User: The target is a class I SAM-dependent methyltransferase from Campylobacter concisus: MAVFESYYNDFYKELSKIDMQNNSFSKIEDMLPKLYGNEEFLDIGCGYGSVSYELIKKGFSVSGVEINNEALKVLLDRGFKIYKKDISESLNINERFNIVLLLDVLEHVFDPMRLLEESVKLINRDNNDINAGGGVYHN

The starting nanobody is: EVQLVESGGGLVQAGESLRLSCAASGSISSFFQIGWYRQPPGKQREGVAAIWGNGDTYYAESVKGRFAISKANAKNTVYLQMNSLRPEDTAVYYCKVFLRLSSYWGQGTQVTVSS

Co-folded model of the target and the binder:
Amino acid sequence: MAVFESYYNDFYKELSKIDMQNNSFSKIEDMLPKLYGNEEFLDIGCGYGSVSYELIKKGFSVSGVEINNEALKVLLDRGFKIYKKDISESLNINERFNIVLLLDVLEHVFDPMRLLEESVKLINRDNNDINAGGGVYHN
Amino acid sequence: EVQLVESGGGLVQAGESLRLSCAASGSISSFFQIGWYRQPPGKQREGVAAIWGNGDTYYAESVKGRFAISKANAKNTVYLQMNSLRPEDTAVYYCKVFLRLSSYWGQGTQVTVSS
């Protein structure tokens, strides 16, 4: 139990270092479609939210999916709306979003195809300019 | 168009308790996430406590075991019970309510804890 908790905490410390190193919004911006300014984003497995926080600062609506308490502390301080859920399980999210992000997440889940399929179901498919560029964006 | 008004702040001695209230002008019975935040003098605003629609809670380590967040649906009001107050709890306290499609901040209430 204590060894497992120590290993788990070390993983999140490494994730924090990676999140800080990947704080360039311009790199993520290159993969995104034309933005209109009112898009609703979902960041699945958002960690500390350093990339998505740049979207919040630019005025976008961003929700995160995360369950880890160390991450939640930072995310709440940053003003995120959070689905407190384990991404290794079914998300059961009833809202829809213009853009769903899976950043550095798929290699860490047991069933990435399930997560991708669930993510596609979360996309708002109303026929308008915002949703024409909407979708799931992953690395 | 929901307005949030915090109340219940004031000056108290270390070790005493306060209950903050956040009264909403519109219904928040189906809230997604409600949080209490604080801004200590000269510092950034920080999250203190949160409650989700399913009843899950979060507390910052500095307040865990001393503070309790709750919601009285019939009164359209969110509470923060603050026990065993310390001088470092001195701050302006804010509530924030996320509904499914919108979010709202309160105006804040001052809490001052003297030693």
């Amino acid at each position: 139990m204590a060894v497992f908790e120590s290993y788990y905490n070390d993983f999140y410390k490494e994730l924090s270092k990676i999140d800080m190193q990947n704080n360039s919004f311009s790199k993520i911006e290159d993969m995104l479609p034309k933005l209109y300014g009112n898009e609703e984003f979902l960041d699945i497995g958002c960690g500390y939210g350093s990339v998505s926080y740049e979207l919040i600062k630019k005025g976008f609506s961003v929700s995160g999916v995360e369950i880890n308490n160390e991450a939640l502390k930072v995310l709440l301080d940053r003003g995120f709306k959070i689905y407190k859920k384990d991404i290794s399980e079914s998300l059961n999210i009833n809202e829809r979003f213009n853009i769903v992000l899976l950043l550095d997440v798929l290699e860490h889940v047991f069933d990435p195809m399930r997560l991708l399929e669930e993510s596609v179901k979360l996309i708002n498919r109303d026929n308008n300019d915002i949703n024409a560029g909407g979708g799931v964006y992953h690395n | 168009e929901v307005q949030l008004v915090e109340s219940g702040g004031g000056l108290v001695q270390a070790g005493e308790s306060l209950r903050l209230s956040c009264a909403a002008s519109g219904s928040i019975s189906s809230f997604f996430q409600i949080g209490w935040y604080r801004q200590p003098p000269g510092k950034q605003r920080e999250g203190v406590a949160a409650i989700w629609g399913n009843g899950d809670t979060y507390y910052a380590e500095s307040v865990k075991g001393r503070f309790a967040i709750s919601k009285a649906n019939a009164k359209n009001t969110v509470y923060l019970q603050m026990n065993s107050l310390r001088p470092e709890d001195t701050a302006v306290y804010y509530c924030k309510v996320f509904l499914r499609l919108s979010s709202y901040w309160g105006q804040g209430t001052q809490v001052t804890v003297s030693s």

Where do they meet?

Advisor: The nanobody covers the target's helix at K73–D77, the strand around K81 and I82, and loop residues F80 and E95. Both chains are numbered sequentially, without antibody numbering. Every structure and outcome here is computed, with no laboratory measurement behind it.

User: The nanobody's L101, in CDR3, has no lasting target contact. What does L101→T do?

Advisor: It is expected to help, and this variant becomes the working design. Threonine makes no lasting contact either, so the contacts leave the gain unexplained.

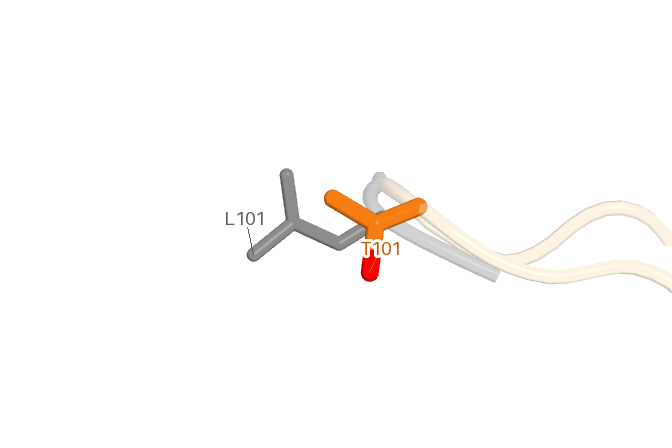
L101→T, with no target residue near enough to draw; close-ups show old side chains gray, new ones orange and target residues blue. Here and below, any dashes link polar atoms that lie close in one sampled model; the description keeps to bonds found in a majority of the models.

User: What about Q33→V with Y58→D? Q33, in CDR1, hydrogen-bonds to the target's F80 and I82 backbone, while Y58, in CDR2, rests against its L72, K73 and L76.

Advisor: The pair is predicted to destabilize the complex severely, and no reliable binding mode emerges. Valine's side chain cannot hydrogen-bond and aspartate offers little nonpolar surface, so either could be responsible.

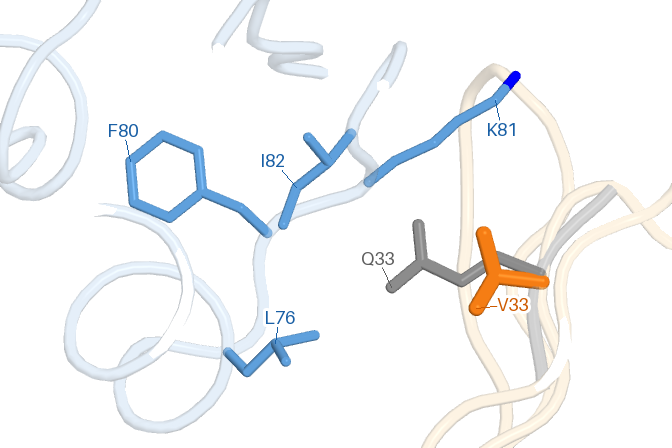
Q33→V, overlaid on the earlier pose, with target L76, F80, K81 and I82.

User: In CDR2, W52 lies against target I82 and K84 and bonds to I82's backbone, while N54 makes no regular contact. How do W52→I and N54→D fare?

Advisor: This variant outperforms in silico and becomes the working design. I52 loses the hydrogen bond but adds target L76 to its packing, and D54 just grazes K84. The nanobody's Y37 now bonds to L76's backbone, and its Y58 trades K73 packing for hydrogen bonds to N69 and K84. A smaller residue at 52 may let the surfaces settle together, though neither change is isolated.

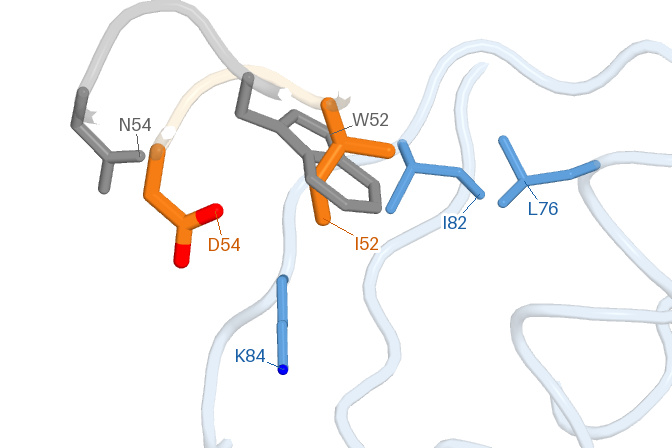
W52→I and N54→D with target L76, I82 and K84.

User: Now I52→L and R100→S? I52 touches target L76, I82 and K84. R100, in CDR3, forms a salt bridge with E95 and a backbone hydrogen bond to K81.

Advisor: The result is expected to be a weaker binder. L52 loses K84, while S100 keeps the backbone bond and touches E95 without the salt bridge. Either loss might matter.

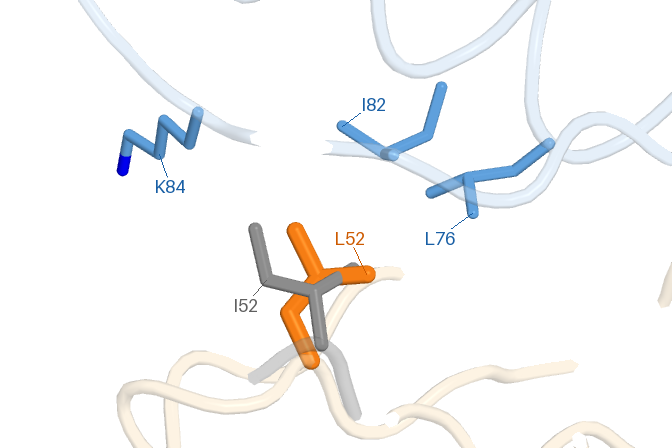
I52→L with target L76, I82 and K84.

User: And I52→F alone, starting from those same three contacts?

Advisor: That is expected to hurt. F52 keeps target I82 and K84 but misses L76. The nanobody also loses Y58's bond to K84 and R100's packing against E95. A flat ring probably fits between helix and strand less well than isoleucine.

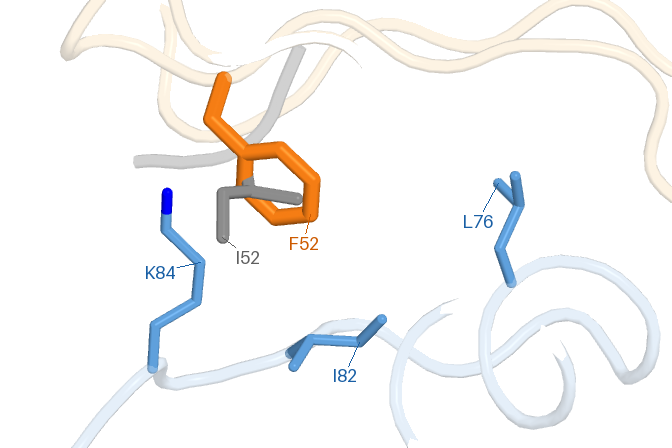
I52→F with target L76, I82 and K84.

User: Y58 bonds to target N69 and K84 and lies along N69, L72 and L76. T101 just brushes E40 and K81. What follows from Y58→F with T101→S?

Advisor: The variant underperforms in silico. F58 keeps only L72 and L76, although S101 gains hydrogen bonds to target E40 and S61. The nanobody's I52 leaves L76 and K84, and its L99 loses a backbone bond to K81. Removing tyrosine's hydroxyl is a plausible cause, but serine may contribute.

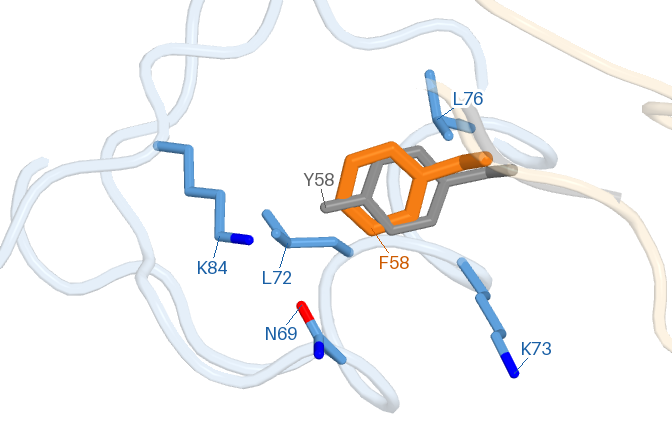
Y58→F with target N69, L72, K73, L76 and K84.

User: What does Q33→R do, given glutamine's bonds to the target's F80 and I82 backbone?

Advisor: It is expected to reduce affinity sharply, leaving no dependable placement. Arginine can donate hydrogen bonds, but it is probably too long here and brings positive charge near target K81.

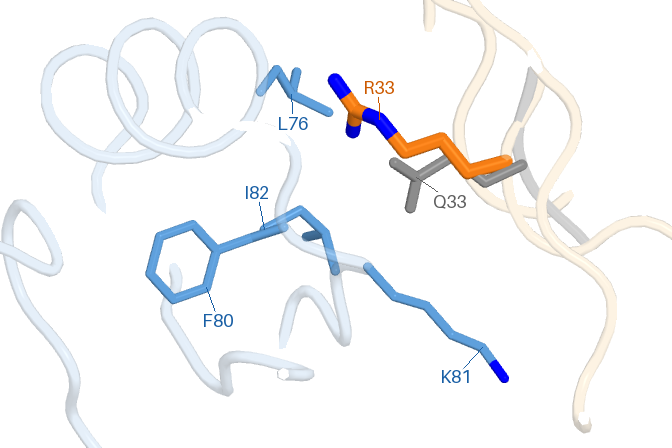
Q33→R, overlaid on the earlier pose, with target L76, F80, K81 and I82.

User: How about I52→K with Y58→H? Both original residues touch target L76 and K84, among others.

Advisor: Together they are expected to hurt badly, and the complex has no convincing arrangement. Lysine would put charge against nonpolar L76 and I82, and histidine lacks tyrosine's reach. The effects cannot be separated.

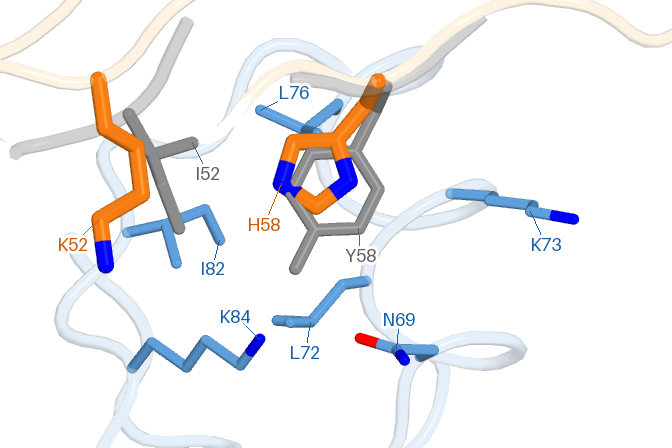
Y58→H and I52→K, overlaid on the earlier pose, with target N69, L72, K73, L76, I82 and K84.

User: Consider Q33→L with D56→Y. Q33 holds the target's backbone, and D56, in CDR2, forms a salt bridge with its K84.

Advisor: This is expected to be a far weaker binder. The nanobody docks differently, with L33 against target L116, E117 and V120, and Y56 against M31 and Y137, bonding to M31's backbone. Losing two polar anchors may be what releases it from the original site.

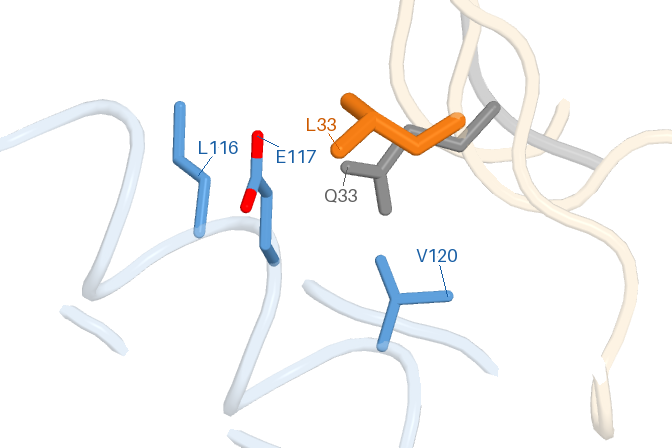
Q33→L, with the old binder overlaid on the new pose, beside target L116, E117 and V120.

User: A50, in CDR2, touches target L76, and T101 skims E40 and K81. What about A50→L with T101→Q?

Advisor: The predicted complex is strongly destabilized. L50 still meets L76 and Q101 rests on E40, but the pose shifts. The nanobody's I52 and Y58 both lose L76, with Y58 now packing against K84. Leucine may crowd its neighbours off the helix, though glutamine's role is unresolved.

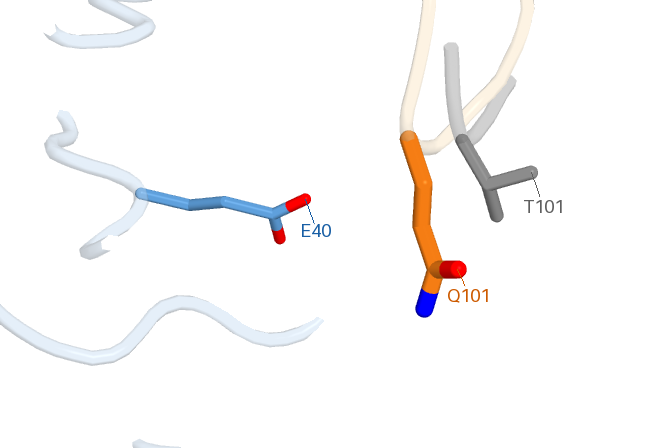
T101→Q with target E40.

User: F32, in CDR1, lies against target K81 and Y83. What does F32→Y give?

Advisor: It is expected to reduce affinity. Y32 keeps both contacts, but the nanobody shifts. Its T101 gains bonds to target E40 and S61, while I52 loses K84 and L99 loses its backbone bond to K81. The added hydroxyl may force a less favorable seating.

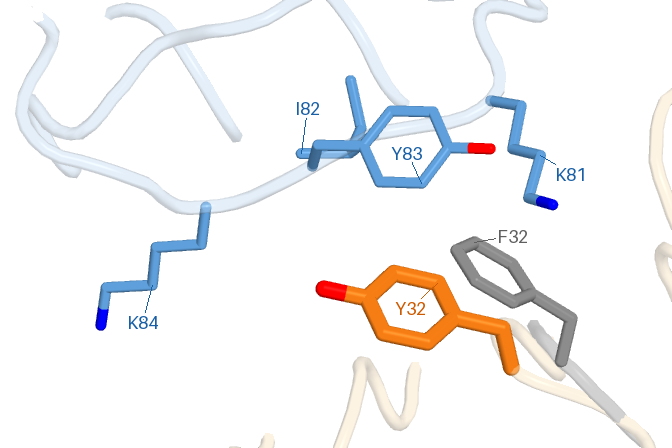
F32→Y with target K81, I82, Y83 and K84.

User: And F32→R, replacing that same ring beside K81 and Y83?

Advisor: It underperforms by a wide margin in silico, with no trustworthy pose. Repulsion from the target's K81 is a reasonable guess.

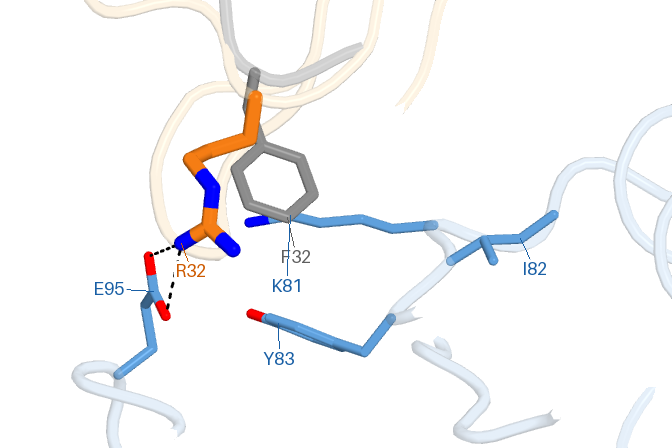
F32→R with target K81, I82, Y83 and E95.

User: What about D56→A and Y58→A? Both residues engage target K84, and Y58 also covers N69, L72 and L76.

Advisor: A large drop in affinity is expected, and no well-defined complex forms. Removing a salt bridge, hydrogen bonds and aromatic packing together probably leaves CDR2 too little grip.

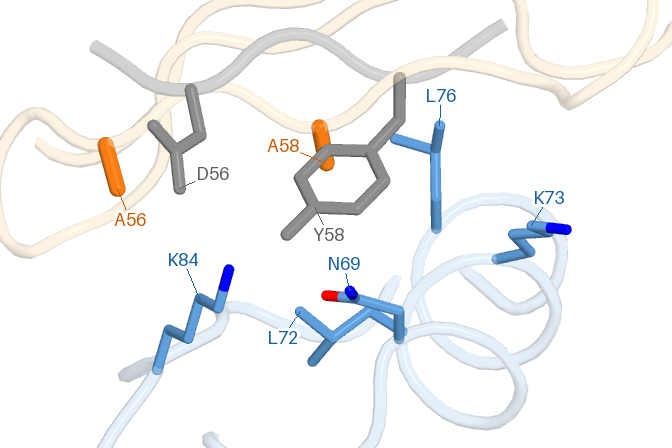
Y58→A and D56→A with target N69, L72, K73, L76 and K84.

User: How does F32→D with A50→V fare? F32 contacts target K81 and Y83, and A50 contacts L76.

Advisor: The pair is predicted to stabilize the complex, and this becomes the working design. D32 forms a salt bridge with K81, despite sitting near the like-charged E95, and V50 keeps L76. As the pose shifts, the nanobody's Y37 and K96 engage target G79, and its G47 gains a backbone-to-backbone bond with D77. I52 and D56 lose K84, and Y58 loses its N69 bond. Charge pairing and a modestly fuller fit could both contribute.

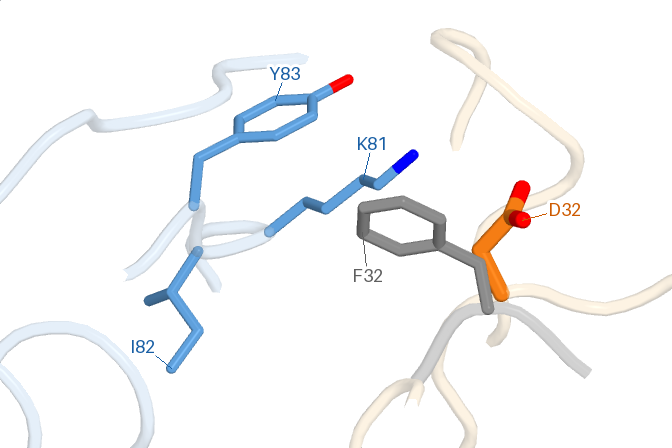
F32→D with target K81, I82 and Y83.

User: I52 now touches target L76 and I82, and F98, in CDR3, sits against F80 and K81. What do I52→D and F98→Y do?

Advisor: They are expected to hurt greatly, and no credible pose remains. Burying aspartate against nonpolar residues is probably costly, though tyrosine's hydroxyl might also fit poorly.

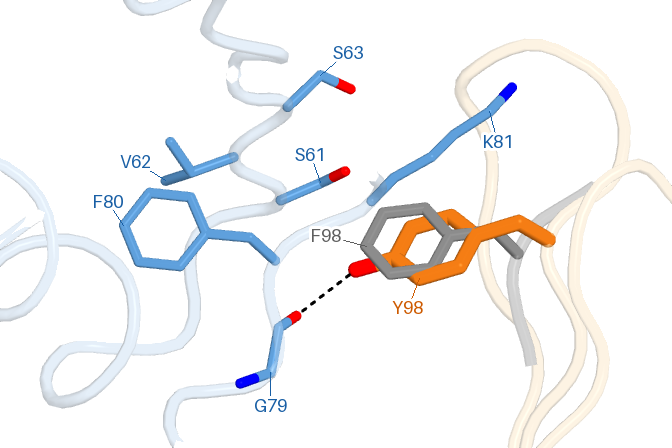
F98→Y with target S61, V62, S63, G79, F80 and K81.

User: Which design comes out best, and what does this target want?

Advisor: The best carries F32→D, A50→V, W52→I, N54→D and L101→T, and is expected to be a much stronger binder than the start: EVQLVESGGGLVQAGESLRLSCAASGSISSFDQIGWYRQPPGKQREGVAVIIGDGDTYYAESVKGRFAISKANAKNTVYLQMNSLRPEDTAVYYCKVFLRTSSYWGQGTQVTVSS

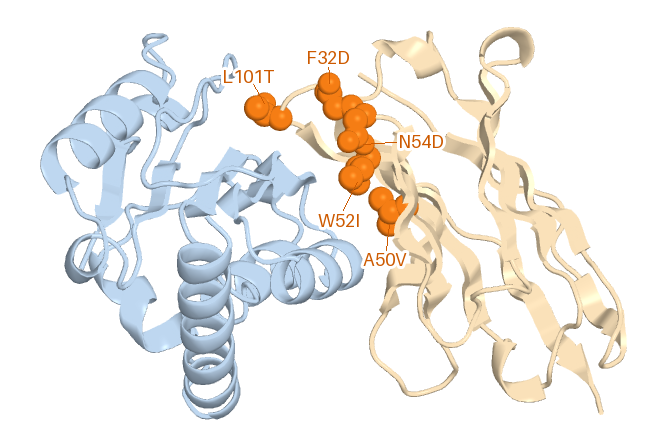
The final complex, target pale blue and nanobody pale orange, with changed side chains as orange spheres.

The predictions favor nonpolar cover for the target's L76 and I82, supplied by the nanobody's compact, branched V50 and I52, with Y58 along the helix. They favor glutamine at 33 to bond with the F80 and I82 backbone, and retain F98 against F80 and K81.

Around that core, the preferred design places D32 by the target's K81 and R100 by its E95. Its small polar T101, S102 and S103 provide hydrogen bonds to target E40 and S61, while Y37, G47 and K96 hold the L76–G79 stretch.

The predictions argue against arginine at 32 or 33, tyrosine at 32 and phenylalanine at 52. Charge at 52, leucine at 50 and replacing Y58 also look unfavorable, though those appear only alongside other changes.